Scientist: The target is a bacterial YlxR family protein: MKGHIPERTCVGCRRKAPKGQFVRVARAPGGGVSIDPTGRSPGRGAYVCPREGCVRQARKRRALSRALRVEVDEGFYDELLRYVLRLRGPQD

The starting binder is a nanobody: QVQLQESGGGLVQAGGSLRLSCAVSGISASSYWMYWYRQAPGKQRELVAIIGYFDYTNYADSAKGRFTISRDNTKNTVYLQMDNLKPEDTAVYYCNARSSDGEYWGQGTQVTVSS

Here is the predicted structure of the unmutated complex.
Amino acid sequence: MKGHIPERTCVGCRRKAPKGQFVRVARAPGGGVSIDPTGRSPGRGAYVCPREGCVRQARKRRALSRALRVEVDEGFYDELLRYVLRLRGPQD
Amino acid sequence: QVQLQESGGGLVQAGGSLRLSCAVSGISASSYWMYWYRQAPGKQRELVAIIGYFDYTNYADSAKGRFTISRDNTKNTVYLQMDNLKPEDTAVYYCNARSSDGEYWGQGTQVTVSS
Repeated sequence: MKGHIPERTCVGCRRKAPKGQFVRVARAPGGGVSIDPTGRSPGRGAYVCPREGCVRQARKRRALSRALRVEVDEGFYDELLRYVLRLRGPQD
Repeated sequence: QVQLQESGGGLVQAGGSLRLSCAVSGISASSYWMYWYRQAPGKQRELVAIIGYFDYTNYADSAKGRFTISRDNTKNTVYLQMDNLKPEDTAVYYCNARSSDGEYWGQGTQVTVSS
């Protein structure tokens, strides 16, 4: 009998889903925060849905700073927002 | 062919400055996350600086306040301005480009800071 599939939690909306449904944000061992497009960058990771609302909620709650244990500034949230909007394209 | 070619390294006295360049061909530097890494003898390669798709910059703790990453899209080149250099900054510096489609490395440029 199969059990539940392993999940990750969006730091914005707290939805749980398989990790492939999220954008991973990584903090490198010596510092430095970036979007991790390969999913294989070393360091602590945090996950956010590829949706504008989740990025905005994560910013409001300072959720990436808490999850990565480092101050994540407004410029990173702007970069992340632009990134998730690029993934969705200009159409809906 | 994708090439990342670093230049601008050399010997400099402590307190001095150097500007490294990473000339990019075969891809657009603005379509990749661009990184500077360094590796000193006997140490693991470590991240130094990051510039994102939309010019967001971030730095390792060891580089904050002294180093500045930038990009010139008209020259398809990424820079690392290094100020107030210290002997512990001595290393081979590498340019790295990363996206979901691939990862590329340059061959490195030596920076040596004498006391």

Where do they meet?

Colleague: With each chain numbered sequentially, the nanobody's CDR2 lies against the target's strand around G32 to I35 and its helix from G75 to R86. CDR1 also meets that strand, and CDR3 reaches the target's loop at T38 and S41. The structures and outcomes here are all computed, and none has experimental support.

Scientist: What does G52→L do in CDR2? The glycine only grazes the target's E79.

Colleague: It underperforms the parent, the best design so far, by a wide margin in silico. No reliable complex emerges, perhaps because leucine lacks room among its present neighbours.

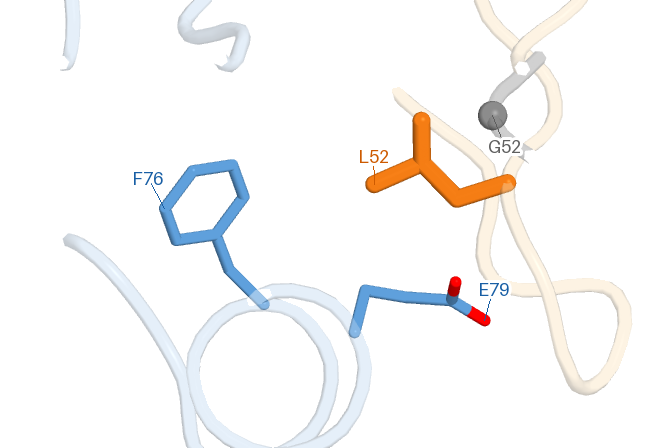
G52→L near the target's F76 and E79, with the old side chain gray, the new one orange and target residues blue. These views use one predicted model apiece and draw its polar contacts as dashes; the text goes by what most predictions agree on, which may be fewer bonds.

Scientist: And Y56→K? This CDR2 tyrosine hydrogen-bonds to the target's D73 and lies against G75, F76 and E79.

Colleague: The calculation disfavors it, and the docking becomes uncertain. Lysine might seem suited to those acids, but it probably cannot replace the ring's broad contact.

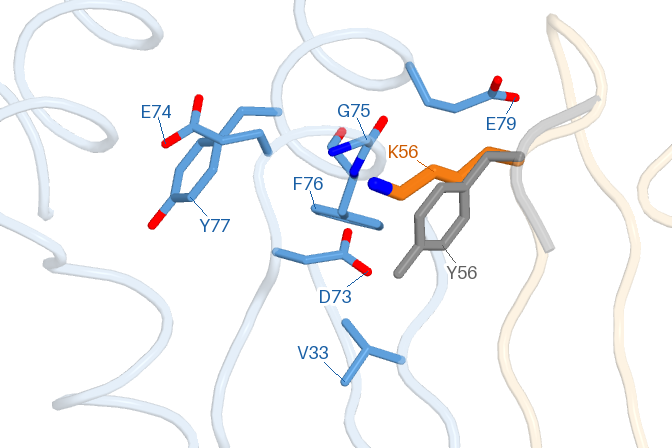
Y56→K overlaid on the parent's pose, near the target's D73, G75, F76 and E79.

Scientist: Take W33→K + F54→N + Y56→H. Besides Y56, that changes the CDR1 tryptophan on the target's S34, I35 and E79, and the CDR2 phenylalanine on its E79, R82, Y83 and R86.

Colleague: That is heavily disfavored, with no dependable placement. Making three aromatic positions more polar likely removes too much packing, though their shares can't be separated.

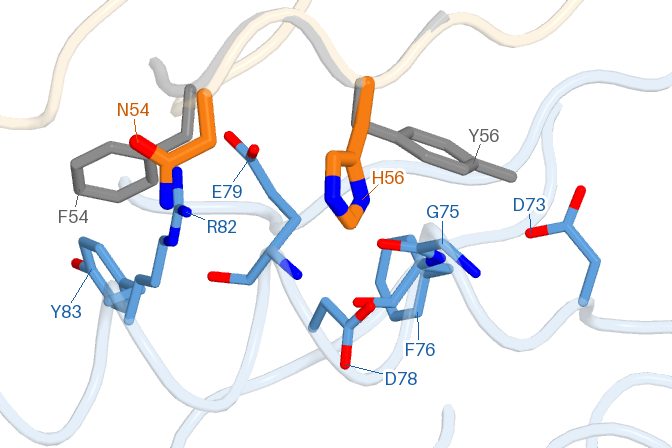
Y56→H and F54→N overlaid on the parent's pose, near the target's D73, E79, R82 and Y83.

Scientist: What about Y35→R in CDR1? The tyrosine just brushes the target's S34 and I35.

Colleague: It underperforms badly in silico and yields no trustworthy pose. A long, charged side chain may be hard to accommodate beside that strand.

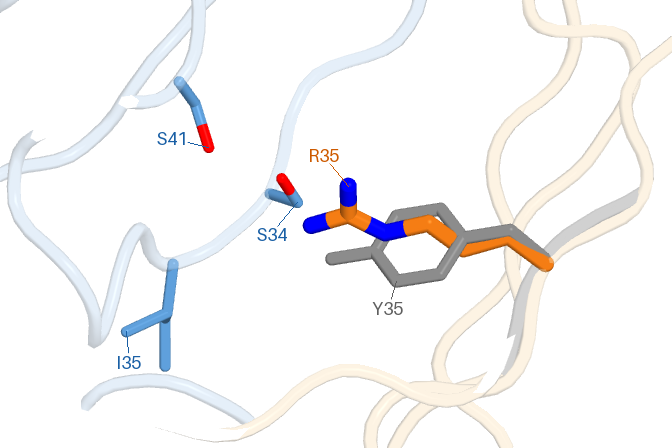
Y35→R overlaid on the parent's pose, near the target's S34, I35 and S41.

Scientist: And Y35→N, replacing the same lightly touching ring?

Colleague: The calculation rates it about level, so the parent stays. Asparagine makes no lasting contact and the pose shifts, parting the binder's I50 from the target's S34 and breaking the binder's R98 hydrogen bond to S41. The ring seems dispensable in this parent.

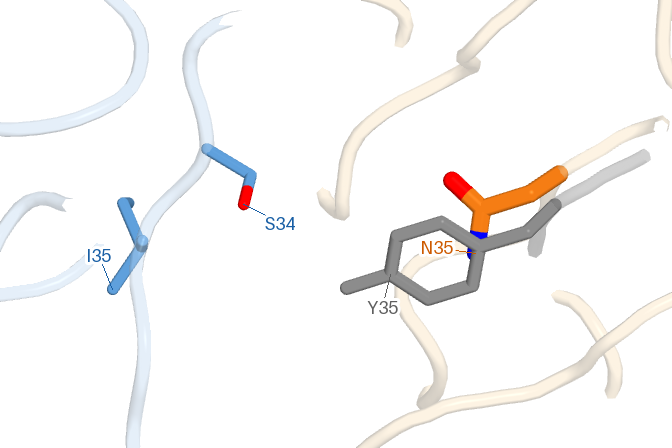
Y35→N beside the target's S34 and I35.

Scientist: How does W33→F + G52→R + F54→L fare? All three old residues reach the target's E79, the tryptophan also covering the strand and the phenylalanine the helix.

Colleague: It is strongly disfavored, and the binder finds no clear position. Crowding by arginine or loss of the ring at 54 could be responsible, but neither is isolated.

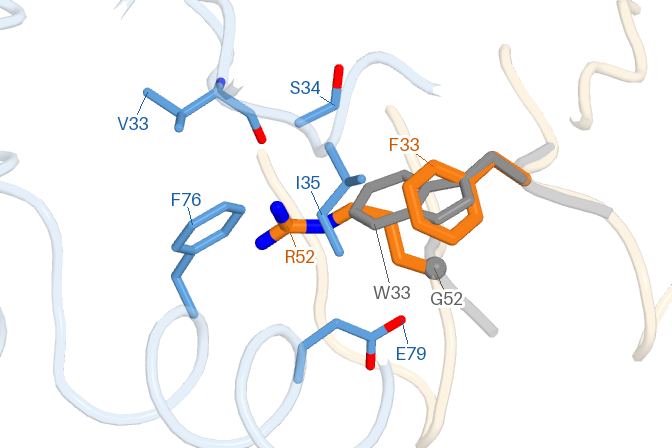
W33→F and G52→R overlaid on the parent's pose, near the target's S34, I35, F76 and E79.

Scientist: Suppose W33→F comes alone, replacing the tryptophan against the target's S34, I35 and E79.

Colleague: It outperforms by a large margin in silico and becomes the parent. Phenylalanine keeps the target's I35 and reaches P37 and Y83. The binder's N58 now also rests on the target's V33, and its Y59 forms a backbone hydrogen bond with G32. The smaller ring probably fits this hydrophobic patch better, letting CDR2 settle along the strand.

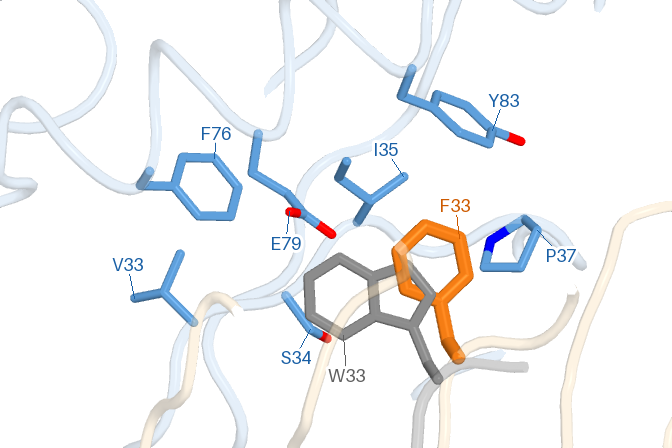
W33→F among the target's I35, P37, E79 and Y83.

Scientist: What of Y53→L in CDR2? The tyrosine leans on the target's Y83, and its backbone hydrogen-bonds to E79.

Colleague: The calculation favors it, and it is carried forward. Leucine keeps both interactions, so an aromatic ring appears unnecessary there. The contacts don't explain the gain.

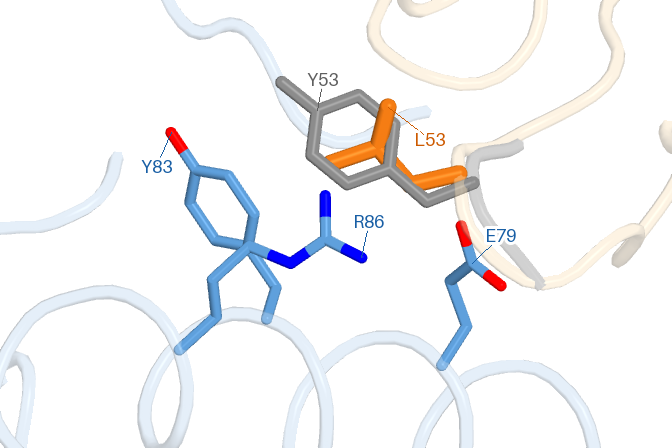
Y53→L beside the target's E79, Y83 and R86.

Scientist: Consider N58→Y + Y59→V + R98→N. The binder's N58 touches the target's G32 and hydrogen-bonds to V33's backbone, while Y59's ring skims G31 and G32. In CDR3, R98 meets the target's T38 and hydrogen-bonds to S41.

Colleague: This design underperforms severely in silico. Positions 58 and 59 lose steady contact, and N98 hardly reaches S41. The binder's framework lets go too, L47 from the target's A28 and D61 from G30. The binder's Y35 gains a hydrogen bond to S34 and its D55 a salt bridge to R82, but these apparently cannot offset the loosened strand.

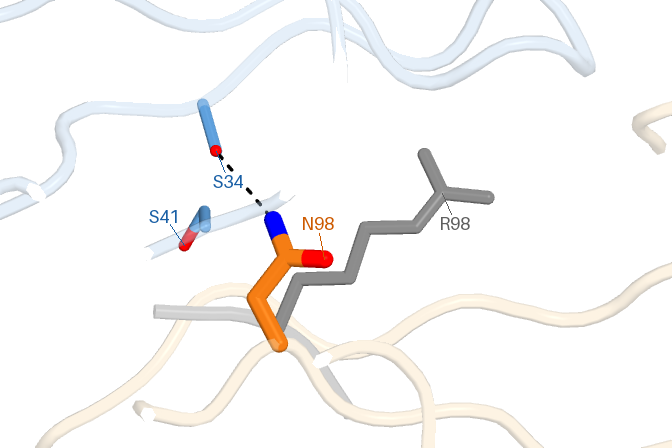
R98→N near the target's S34 and S41, with the parent overlaid on the new pose.

Scientist: And I50→L + G52→F + S99→T? The binder's I50 rests on the target's G32 and S34, while G52 grazes E79 and S99 grazes P37 and T38.

Colleague: It is sharply disfavored. F52 does contact the target's S34, I35, F76 and E79, but L50 retreats and T99 adds little. Despite some gains elsewhere, the binder's N58 loses its hydrogen bond to V33, and L47 leaves A28. The large ring may pry the strand contacts apart, though I50→L could contribute.

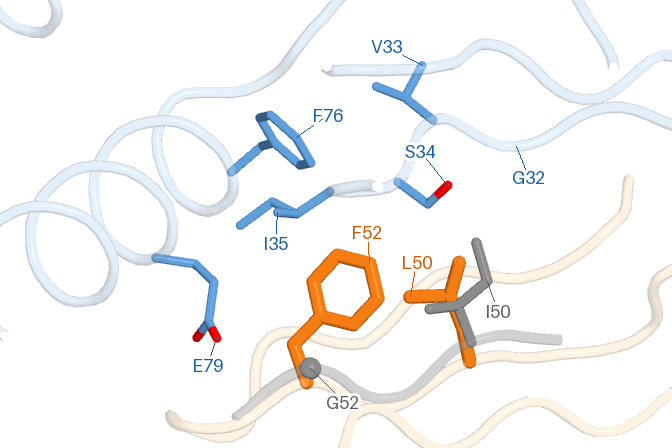
G52→F and I50→L near the target's G32, S34, I35, F76 and E79.

Scientist: What happens with Y56→K + S99→Y + S100→R? The tyrosine covers the target's D73, G75, F76 and E79, and both CDR3 serines sit at the fringe near its P37.

Colleague: In silico it underperforms greatly, without a convincing complex. Y56→K was disfavored alone earlier, so it is the natural suspect, and this says little about the other substitutions.

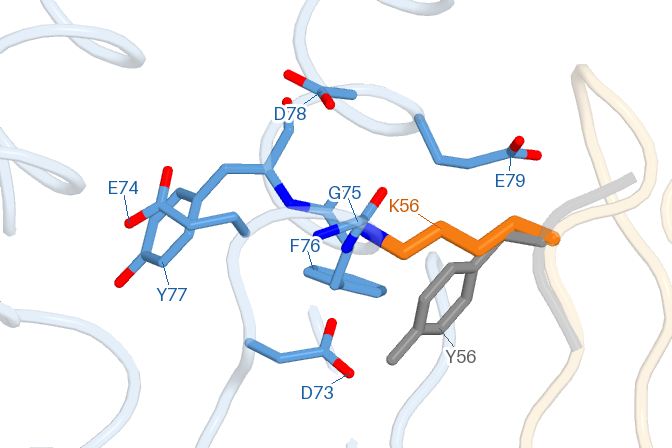
Y56→K overlaid on the parent's pose, near the target's D73, F76 and E79.

Scientist: How about R98→L, replacing the arginine that touches the target's T38 and hydrogen-bonds to S41?

Colleague: It is neither favored nor disfavored, and is not kept. Leucine lies against the target's P37 and T38, so nonpolar contact may make up for the hydrogen bond.

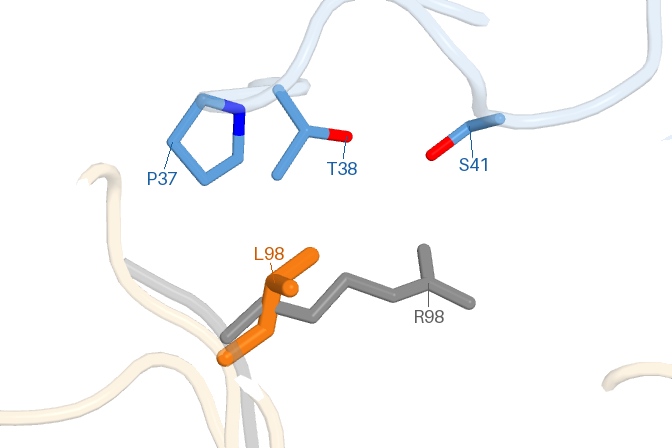
R98→L beside the target's P37, T38 and S41.

Scientist: Then G52→A + F54→I + S100→N? The glycine and serine have only glancing contacts, with the target's E79 and P37, while F54 spans its helix from E79 to R86.

Colleague: The calculation disfavors that strongly and cannot place the binder with confidence. Losing the ring seems the likeliest cause, since it had the most contact, but the three changes are entangled.

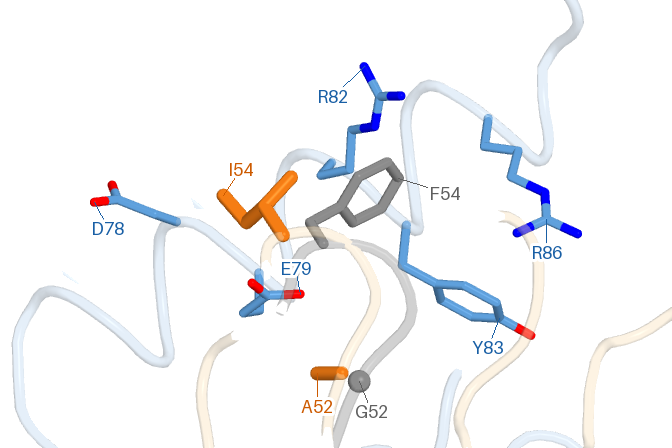
F54→I and G52→A near the target's E79, R82, Y83 and R86.

Scientist: Does S99→E matter? The serine is at the edge of the target's P37 and T38.

Colleague: It performs about like the parent in silico, so serine stays. Glutamate only skims those residues and the target's Y83, suggesting a position largely exposed to solvent.

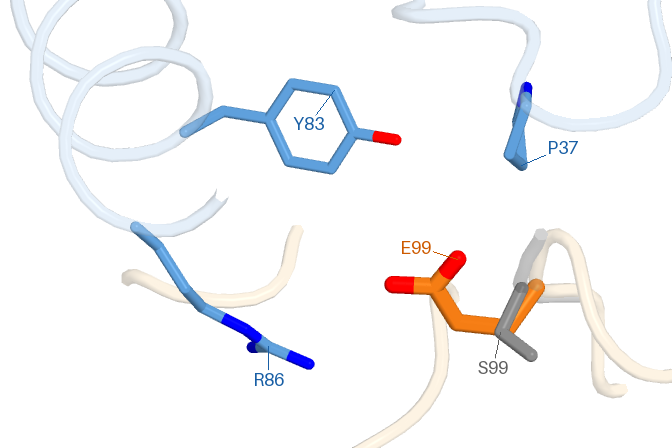
S99→E near the target's P37, Y83 and R86.

Scientist: What about G52→L + D55→G + S100→R? The binder's G52 and D55 make little contact with the target's E79, and S100 little with its P37.

Colleague: This design outperforms in silico, and all three substitutions pass into the new parent. L52 nestles against the target's I35, F76 and E79, G55's backbone hydrogen-bonds to E79, and R100 lies along P37 and L87. The binder's Y35 gains a hydrogen bond to S34, and its R98 reaches P37.

Scientist: Yet G52→L alone was heavily disfavored.

Colleague: That was beside W33. The smaller F33 may leave room for leucine, and glycine at 55 may ease the turn while removing an acid near the target's E79. No single substitution can take the credit.

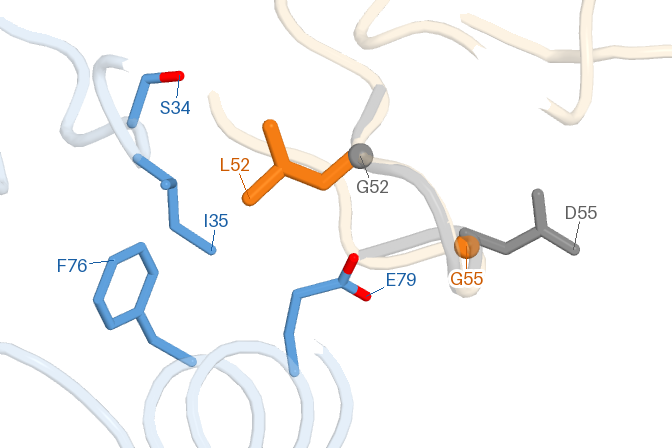
G52→L and D55→G near the target's S34, I35, F76 and E79.

Scientist: Take F33→Y + L52→G + R100→S. F33 contacts the target's I35, P37 and Y83, L52 its I35, F76 and E79, and R100 its P37 and L87.

Colleague: It is disfavored by a wide margin. Y33 keeps the ring contacts and hydrogen-bonds to the target's E79, but positions 52 and 100 all but disengage. The binder's G55 loses its bond to E79, and Y56 trades D73 for V33's backbone. Lost packing probably matters, and the added hydroxyl may too.

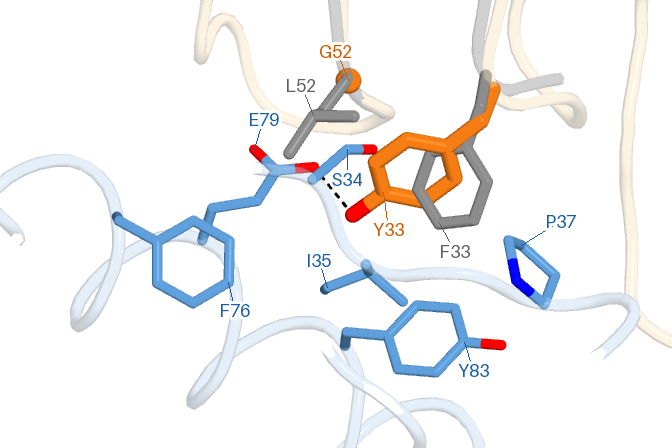
F33→Y and L52→G among the target's I35, P37, F76, E79 and Y83.

Scientist: And F54→V alone, at the ring lying across the target's E79, R82, Y83 and R86?

Colleague: That substitution underperforms markedly in silico. Valine retains the target's E79 and R82, including the backbone bond to E79, but misses Y83 and R86. The binder's Y59 also loses its backbone bond to G32. Covering this helix seems to take a broad ring, consistent with the other designs that replace F54.

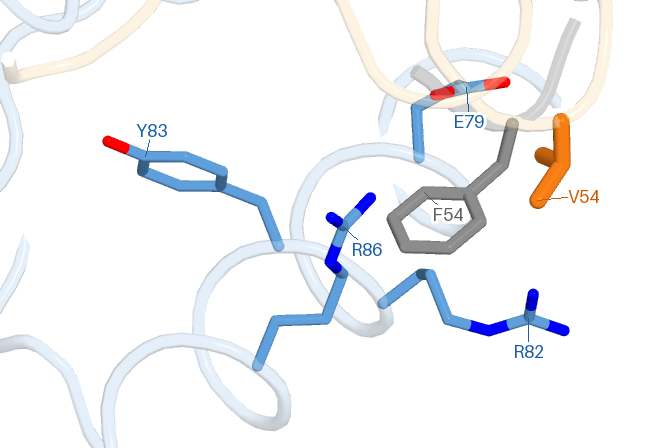
F54→V against the target's E79, R82, Y83 and R86.

Scientist: What does Y35→F + Y56→F + S99→L do? The binder's Y35 now hydrogen-bonds to the target's S34 and I35 backbone, Y56 bonds to D73, and S99 brushes P37 and T38.

Colleague: The calculation strongly disfavors it. F56 keeps its packing, but both tyrosines' side-chain hydrogen bonds disappear. L99 meets the target's P37, while the binder's R98 leaves P37 and R100 leaves L87. The missing hydroxyls or a displaced CDR3 could each account for it.

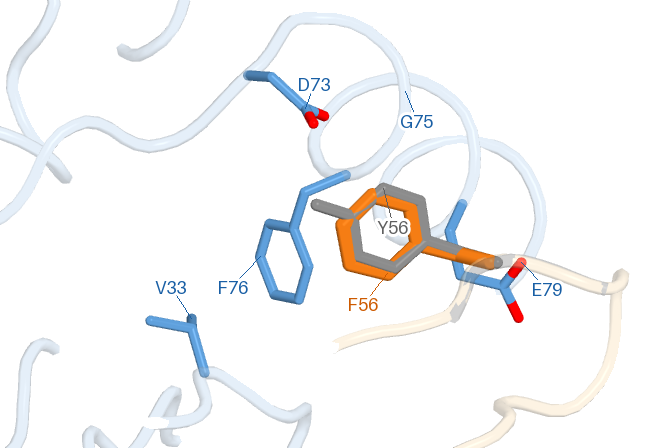
Y56→F near the target's D73, G75, F76 and E79.

Scientist: And R98→K? The arginine sits on the target's P37 and T38 and hydrogen-bonds to S41.

Colleague: It comes out roughly even in silico, and the parent stands. Lysine keeps the packing without the S41 bond, while the binder's E103 gains a salt bridge to the target's R40. That hydrogen bond again looks replaceable.

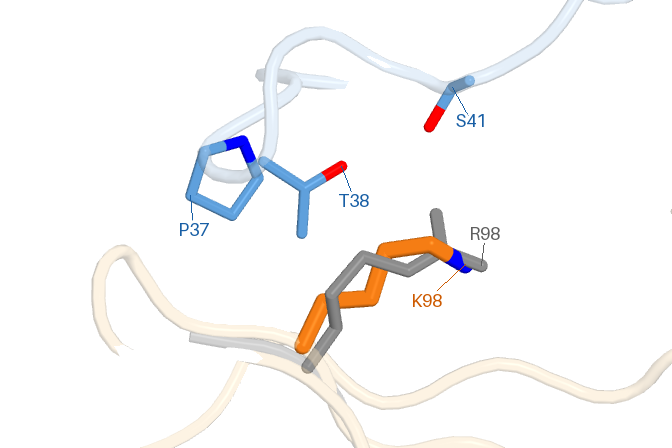
R98→K beside the target's P37, T38 and S41.

Scientist: Which design is best overall?

Colleague: The one carrying W33→F + G52→L + Y53→L + D55→G + S100→R, which far outperforms the start in silico and has a confidently predicted interface: QVQLQESGGGLVQAGGSLRLSCAVSGISASSYFMYWYRQAPGKQRELVAIILLFGYTNYADSAKGRFTISRDNTKNTVYLQMDNLKPEDTAVYYCNARSRDGEYWGQGTQVTVSS

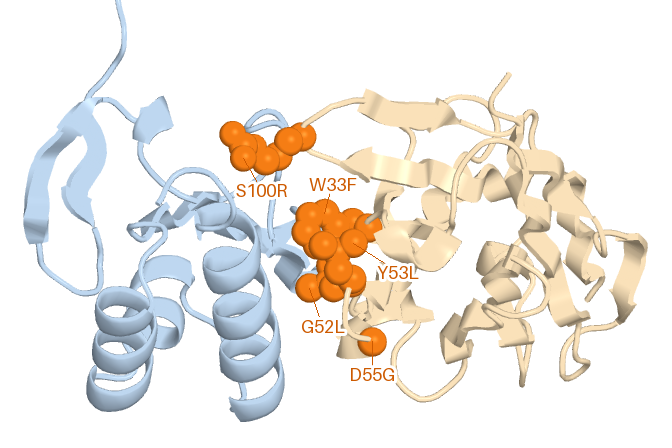
The whole final complex, with the target pale blue, the binder pale orange and side chains that differ from the start as orange spheres.

Scientist: So what does this target want from a binder?

Colleague: The predictions favor well-fitted hydrophobic side chains between its strand and helix. That means phenylalanine at binder position 33 against the target's I35, P37 and Y83, phenylalanine at 54 across the helix, and leucine at 53 beside Y83. Leucine at 52, against I35 and F76, is favored in the company of F33, G55 and R100.

Around that core, the favored design has CDR2 backbone hydrogen bonds to the target's E79, the binder's Y56 bonded to D73, and Y35 bonded to S34. The binder's I50, N58, Y59 and framework hold the target's stretch from A28 to S34. CDR3 seems more forgiving, accepting leucine or lysine at 98 and glutamate at 99.

The predictions argue against shrinking F54, putting lysine at 56 or arginine at 35, and enlarging 52 while 33 is still tryptophan. They also disfavor designs that gain new contacts at the cost of those along the target's strand.